# Mutations in a minibinder against a bacterial NADH pyrophosphatase

Target, a bacterial NADH pyrophosphatase: MRFCPNCGHAVNMTIPKGDNRERAVCPQCDFIDYDNPRLITGTLPLYKGKVLLCKRNIEPRFGYWTLPAGFMENQETTREGALRETLEESGSNATCKQAFSMISIPHINQIHLFYLAELEQDDFHATEESSEVALFDLDNIPWDELAFSSVSKTLNFFIEDHKKGHYGFHEDTIIFNAVSE

Starting binder, 68 residues: SEAERIINKIEEVLKAFERFKKEVEEEERKAKKHGLSRDRRHEIRFDEYAYLEQLEELREKLIKVLKQ

Predicted structure:
Amino acid sequence: MRFCPNCGHAVNMTIPKGDNRERAVCPQCDFIDYDNPRLITGTLPLYKGKVLLCKRNIEPRFGYWTLPAGFMENQETTREGALRETLEESGSNATCKQAFSMISIPHINQIHLFYLAELEQDDFHATEESSEVALFDLDNIPWDELAFSSVSKTLNFFIEDHKKGHYGFHEDTIIFNAVSE
Amino acid sequence: SEAERIINKIEEVLKAFERFKKEVEEEERKAKKHGLSRDRRHEIRFDEYAYLEQLEELREKLIKVLKQ
Repeated sequence: MRFCPNCGHAVNMTIPKGDNRERAVCPQCDFIDYDNPRLITGTLPLYKGKVLLCKRNIEPRFGYWTLPAGFMENQETTREGALRETLEESGSNATCKQAFSMISIPHINQIHLFYLAELEQDDFHATEESSEVALFDLDNIPWDELAFSSVSKTLNFFIEDHKKGHYGFHEDTIIFNAVSE
Repeated sequence: SEAERIINKIEEVLKAFERFKKEVEEEERKAKKHGLSRDRRHEIRFDEYAYLEQLEELREKLIKVLKQ
């Protein structure tokens, strides 16, 4: 149960006047919690033509490989957030080259945005969040051990663009397809 | 066998998912009338669906192996 940050009263899920969606609304003071989607920003880090991946040190997908990414914070640009997460998860600094993929994930209310980035040095290392950080040749990407569909889609876009010799901006959507719930 | 390995992995993930659900319930109980932060709620939703997606992938792998 959620509580009103203005007055502390329990909130109700209802459709406020003039709105078309349920919001958490305080019946005491009429505060409305608009809980909008969150942005995850990260990078596809490159070094000498190899891709940097981070091995997850937590559940879910413990031991699976991912790209460094996390929630964008207030008062930073998407590039700043992407580079901050890259440093936190891989231990290495990078420079953003271009925005590369944007993937909408409505069932979790998130947008995943990835930049192509170039590592400045090969000084990446394991971190608290990543048990292993490693470079992979494009022919040796661990496709069956990638943690998330947004990572797989982004890497596929990269492989396709790399073959063409031209890197674009890719937009996609992930829909959860459970057989039945 | 391959099928046994997939079944063992499914059981491992199911146990982790049950622990995750219990931890969320405890977090919500400790948060009481203040509730969980917005960021934490988004993390929980992401993790919940990540578990469900992993289980669905393993289920599909198992079916494929059993049909060979």

The binder meets the target mainly through its second helix. One end lies against the target's Asp33, Asp35 and Arg38, the middle against Phe71, Ile108 and Phe148, and the other end against Pro60, Arg61 and Phe176. All structures and binding effects here are predictions, and no binder was made or assayed. Each mutant is built on, and compared with, the best design so far, called the incumbent. Mutation names always refer to the binder.

## A50G

A50G weakens the modelled interaction. The binder's Ala50, in the second helix, rests on the target's Pro60, whereas glycine only grazes Pro60 and Arg61. Losing the methyl group probably costs both packing and helix stability.

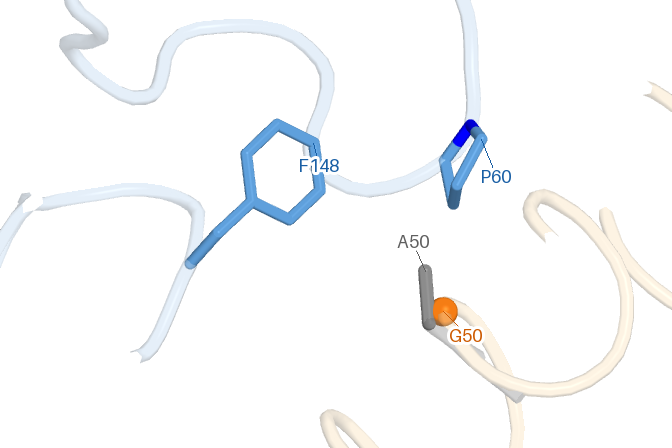
A50G is shown with the target's Pro60 and Phe148, with the old side chain gray, the new one orange and target residues blue. In every panel, a dashed line is a polar contact in that particular model; a bond that most other predictions lack is treated as absent in the text.

## K33G + R38H + Y49F + E56Q

With K33G + R38H + Y49F + E56Q, the modelled interaction gets stronger, and the mutant becomes the incumbent. Binder position 38, early in the second helix, trades salt bridges with the target's Asp33 and Asp35 for histidine hydrogen bonds to the target's Asp33 and Arg38, while still lying against Asp35. Binder Gln56 packs on the target's Phe176, where glutamate only brushed Val179. Binder Phe49 keeps the tyrosine's contacts with the target's His107, Ile108 and Phe176, and Gly33, in the binder's loop, gives up the lysine's contact with target Phe3. The gain cannot be assigned to any one mutation.

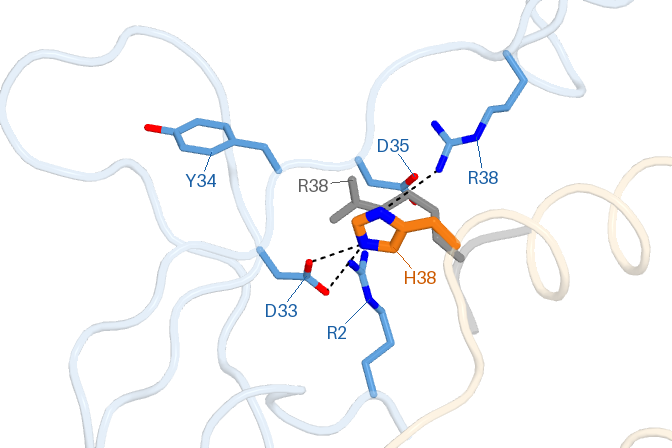
R38H is shown with the target's Arg2, Asp33, Tyr34, Asp35 and Arg38.

## D47I

The modelled interaction is weaker with D47I. Isoleucine sits against the target's Pro60 in mid-helix, as aspartate does, so the added hydrophobic bulk finds no new partner. The binder's Asp39 also loses contact with target Phe71, though whether this causes the decline is unclear.

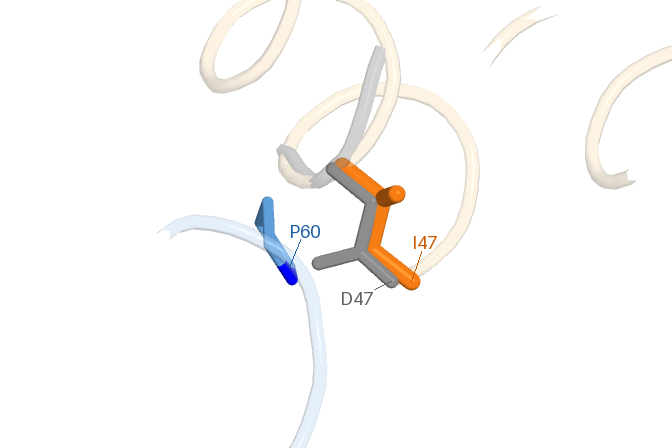
D47I is shown with the target's Pro60.

## D39E + R41G + E53K

D39E + R41G + E53K makes the modelled interaction much weaker, and the mutant cannot be placed reliably on the target. In the incumbent, binder Asp39 pairs with the target's Arg38, binder Arg41 pairs with Asp33 and Asp35, and binder Glu53 hydrogen-bonds to His107 and lies against Phe176. Lengthening one acid, putting glycine in the helix and reversing a charge could each contribute.

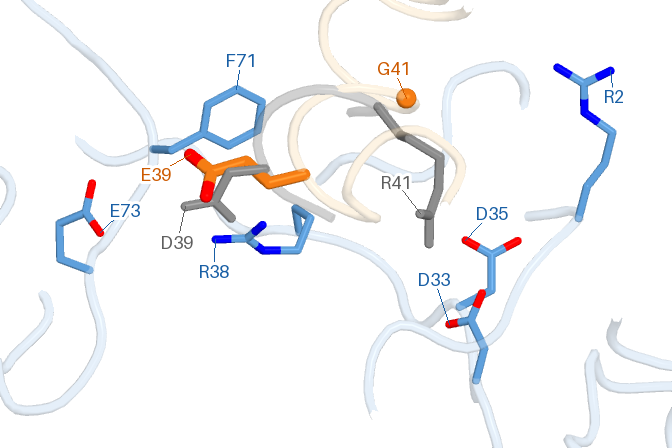
D39E and R41G are shown with the target's Arg2, Asp33, Asp35, Arg38, Phe71 and Glu73.

## K9Q + A16L + Q54H

K9Q + A16L + Q54H strengthens the modelled interaction and is carried forward. Binder His54, in the second helix, keeps the glutamine's contact with target Arg61 and adds packing and a hydrogen bond with Tyr64, a plausible use for a polar ring. In the binder's first helix, Leu16 touches the target's Glu59 as alanine did, and Gln9 has no lasting partner.

The effects also spread along the binder. Phe46 reaches the target's Ile40, the His42 backbone hydrogen-bonds to Gln110, and Arg45 exchanges a hydrogen bond to the His107 backbone for a salt bridge with Asp35. His54 is an appealing explanation, but it is not tested alone.

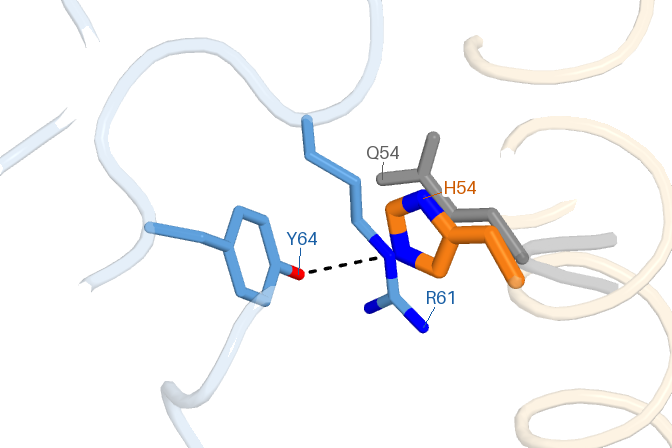
Q54H is shown with the target's Arg61 and Tyr64.

## L16A + G35S + L52I + E53H

A far weaker modelled interaction follows from L16A + G35S + L52I + E53H. In the incumbent, binder Glu53 hydrogen-bonds to the side chain and backbone of target Ser149 and packs on Phe176. Histidine abandons these for a hydrogen bond to Arg61. Binder Ala16 hardly reaches the target's Glu59, while Ile52 stays on Phe176. Ser35 in the binder's loop gains backbone hydrogen bonds with the target's Arg2 and Phe3, but binder His38 and His42 lose theirs to Asp33 and Asp35, respectively. The new contacts apparently fail to replace the old ones.

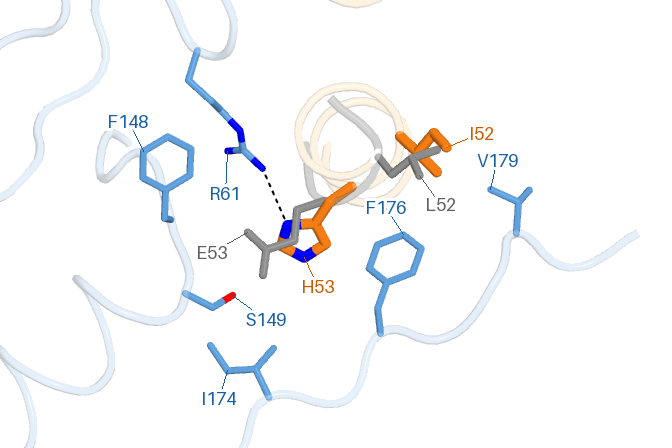
E53H and L52I are shown with the target's Arg61, Phe148, Ser149, Ile174, Phe176 and Val179.

## H38W + E43I + F46G + Y51L

H38W + E43I + F46G + Y51L sharply weakens the modelled interaction, leaving no dependable pose. Glycine removes the ring of binder Phe46, which lies against the target's Ile40, Gln110, His112 and Phe148. Tryptophan may be too large to reproduce the binder His38 hydrogen bonds to target Asp33 and Tyr34. The binder side chains facing the target's Phe71 and Pro60, at positions 43 and 51, change too, so the cause is unresolved.

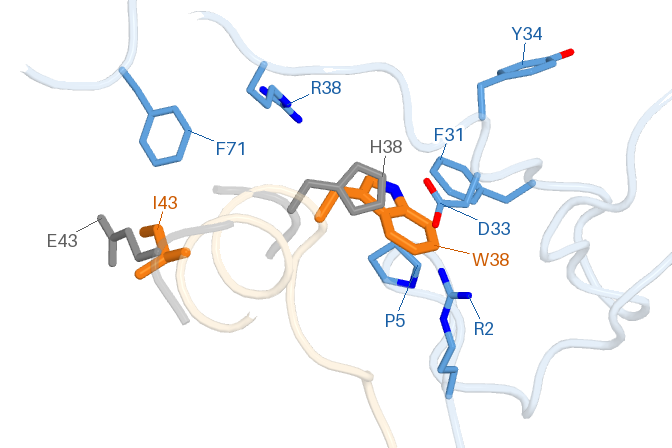
H38W and E43I are shown with the target's Arg2, Pro5, Phe31, Asp33, Tyr34, Arg38 and Phe71.

## H38R

Restoring arginine with H38R gives a weaker modelled interaction. Binder His38 hydrogen-bonds to the target's Asp33 and the Tyr34 backbone, whereas arginine bonds to the Asn36 backbone and does not regain its original salt bridges. Binder Arg41 picks up a salt bridge with target Asp35, but binder Phe46 loses Ile40. This single mutation suggests that a compact hydrogen-bonding ring suits the site better than a long cation, despite the nearby acids.

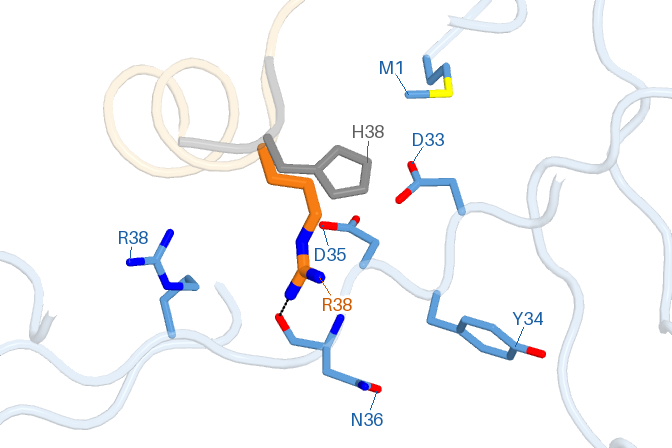
H38R is shown with the target's Met1, Asp33, Tyr34, Asp35, Asn36 and Arg38.

## R45A + Q56L + E57L

The modelled interaction also weakens with R45A + Q56L + E57L. Binder Ala45 still touches the target's Ile108 but cannot form the arginine's salt bridge with Asp35. Farther along the helix, Leu57 loses the glutamate's salt bridge with target Arg61, and Leu56 stays on Phe176. Binder His54 gains a hydrogen bond to Arg61, while His38 loses its bond to the Tyr34 backbone. The lost charge pairs are a likely cause, though neither is isolated.

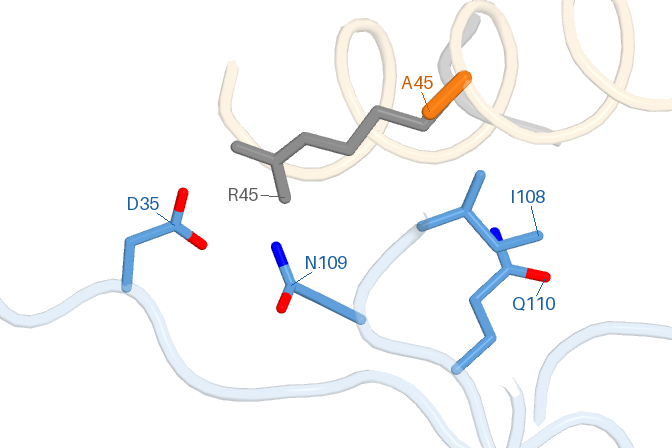
R45A is shown with the target's Asp35, Ile108, Asn109 and Gln110.

## H42Y + Y51I + E53F

With H42Y + Y51I + E53F, the modelled interaction becomes much weaker and the binder's position is uncertain. In the incumbent, binder His42 hydrogen-bonds to the target's Asp35 and Asn36 backbone while fitting against Pro37, Arg38 and Phe71. Tyrosine may not fit this arrangement. Phenylalanine cannot supply the hydrogen bonds of binder Glu53 to target Ser149, and isoleucine replaces the binder ring that rests on Pro60.

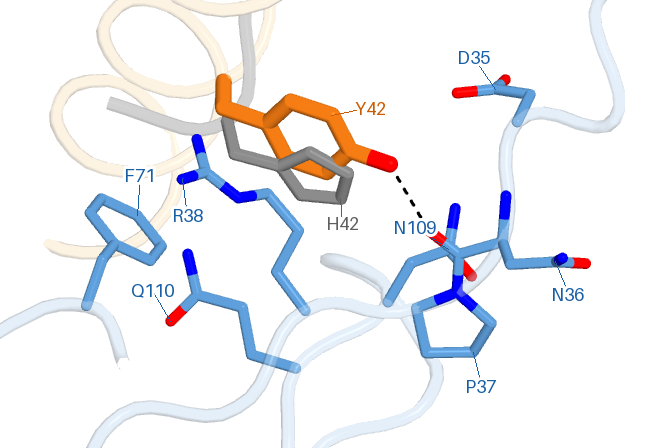
H42Y is shown with the target's Asp35, Asn36, Pro37, Arg38, Phe71, Asn109 and Gln110.

## H38K + R41W + R45F

H38K + R41W + R45F greatly weakens the modelled interaction, again without a trustworthy pose. All three positions lie on the same face of the second helix. Binder His38 and Arg45 make polar contacts with the target's Asp33 and Asp35, while Arg41 only skims Met1 and Arg2. A flexible lysine and large aromatic rings probably match this acidic loop poorly.

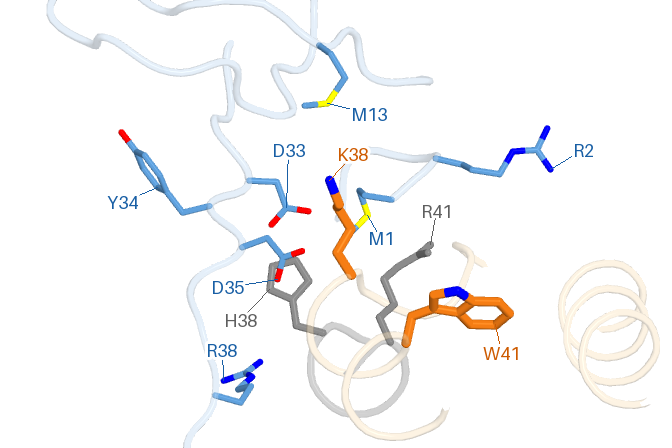
H38K and R41W, laid onto the incumbent's pose, are shown with the target's Met1, Arg2, Met13, Asp33, Tyr34, Asp35 and Arg38.

## F46H

F46H leaves the modelled interaction essentially unchanged, so the incumbent stays. Histidine keeps the phenylalanine's contacts with the target's Ile40, Gln110 and Phe148 and loses His112. This central site seems to tolerate a smaller, more polar ring.

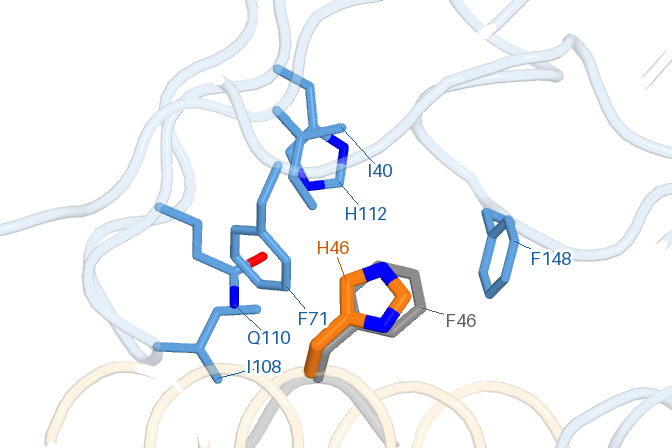
F46H is shown with the target's Ile40, Phe71, Ile108, Gln110, His112 and Phe148.

## L52E

L52E yields a stronger modelled interaction and becomes the incumbent. Glutamate lies against the target's Phe176, near its C-terminus, just as leucine does, and binder His42 loses contact with target Pro37. These contacts do not explain the gain, but the position evidently needs no fully hydrophobic side chain.

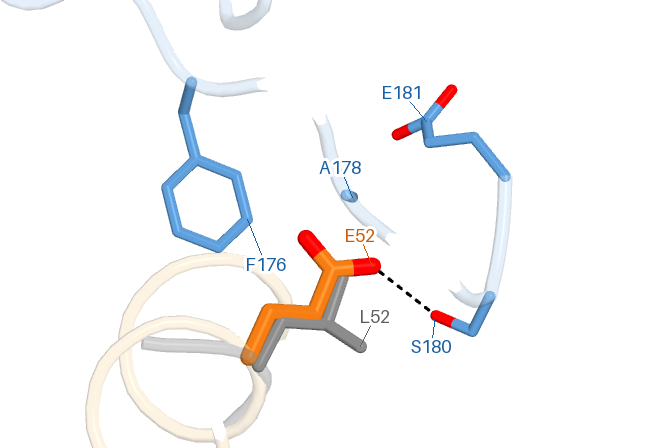
L52E is shown with the target's Phe176, Ala178, Ser180 and Glu181.

## E18A + K32G + F46H

The modelled interaction holds about level with E18A + K32G + F46H, and the incumbent is retained. Position 18, in the binder's first helix, has no persistent target contact before or after, and loop position 32 loses only a glancing touch on target Phe3. Binder His46 again keeps the target's Ile40, Gln110 and Phe148 but not His112.

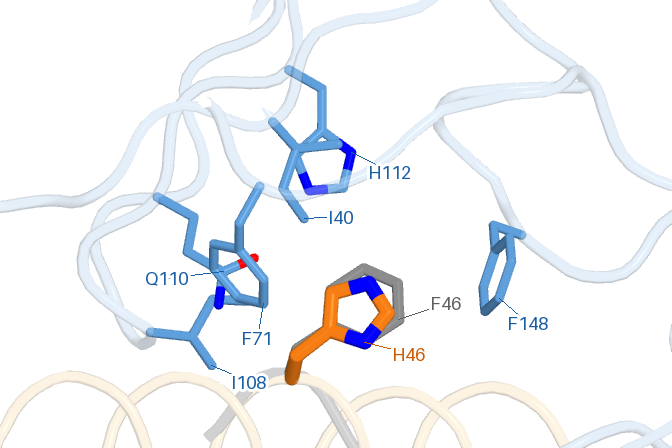
F46H is shown in this combined mutant with the target's Ile40, Phe71, Ile108, Gln110, His112 and Phe148.

## R41K + H42N + F49T + E52K

R41K + H42N + F49T + E52K leaves the modelled interaction far weaker. Binder Asn42 still touches the target's Arg38 and Phe71 but lacks the histidine's hydrogen bonds to Asp35, Asn36 and Gln110. Binder Thr49 keeps the target's His107 and Ile108 but loses Ile105, Ile174 and Phe176. Binder Lys52 stays on Phe176 with the opposite charge, and Lys41 merely grazes Met1. Binder His38 and Phe46 also lose contacts. The lost hydrogen bonds and hydrophobic packing probably both matter.

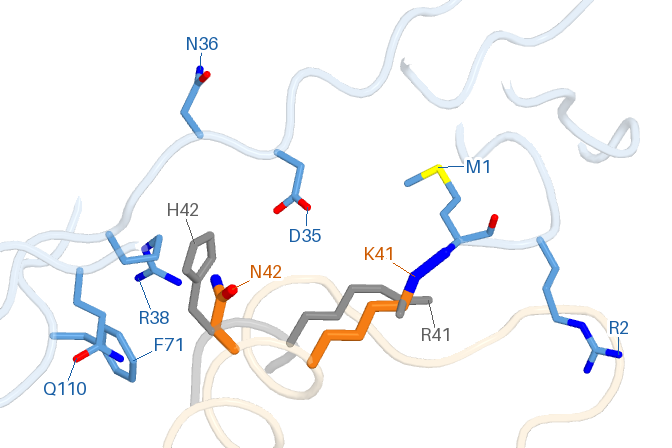
H42N and R41K are shown with the target's Met1, Arg2, Asp35, Asn36, Arg38, Phe71 and Gln110.

## The resulting design

The best design carries K9Q + A16L + K33G + R38H + Y49F + L52E + Q54H + E56Q. Its modelled interaction is far stronger than that of the starting binder, and its interface is predicted with confidence.

Final binder: SEAERIINQIEEVLKLFERFKKEVEEEERKAKGHGLSHDRRHEIRFDEFAYEEHLQELREKLIKVLKQ

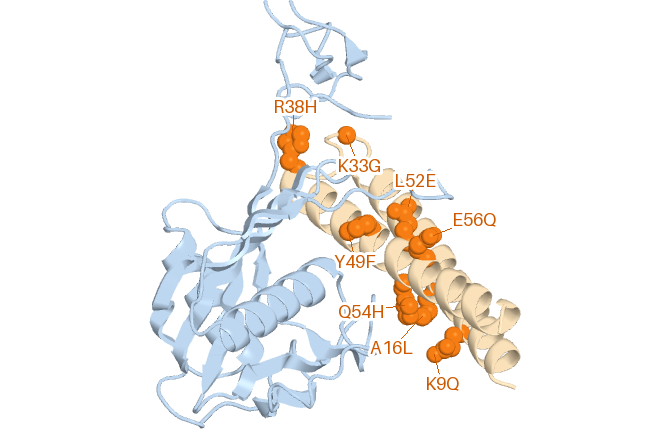
The final complex is shown with the target pale blue, the binder pale orange and the side chains that differ from the start as orange spheres.

## What the target wants from a binder

The predictions favor a helix with polar anchors on either side of an aromatic center. At the target's Asp33 to Asn36 loop, they favor histidines at binder positions 38 and 42, with Asp39 paired to the target's Arg38. In the center, they favor phenylalanine or histidine at position 46 against the target's Ile40 and Phe148, Phe49 against Ile105, Ile108, Ile174 and Phe176, and alanine over glycine at position 50. At the far end, they favor binder Glu52 against the target's Phe176, Glu53 at Ser149, His54 at Tyr64 and Glu57 at Arg61.

Single mutations argue against arginine at binder position 38, isoleucine at 47 and glycine at 50, and prefer glutamate to leucine at 52. Combined mutations give less certain warnings against replacing His42 or Glu53, removing the rings at 46 and 49, or trading charged and hydrogen-bonding side chains for hydrophobic ones beside the target's charged loops.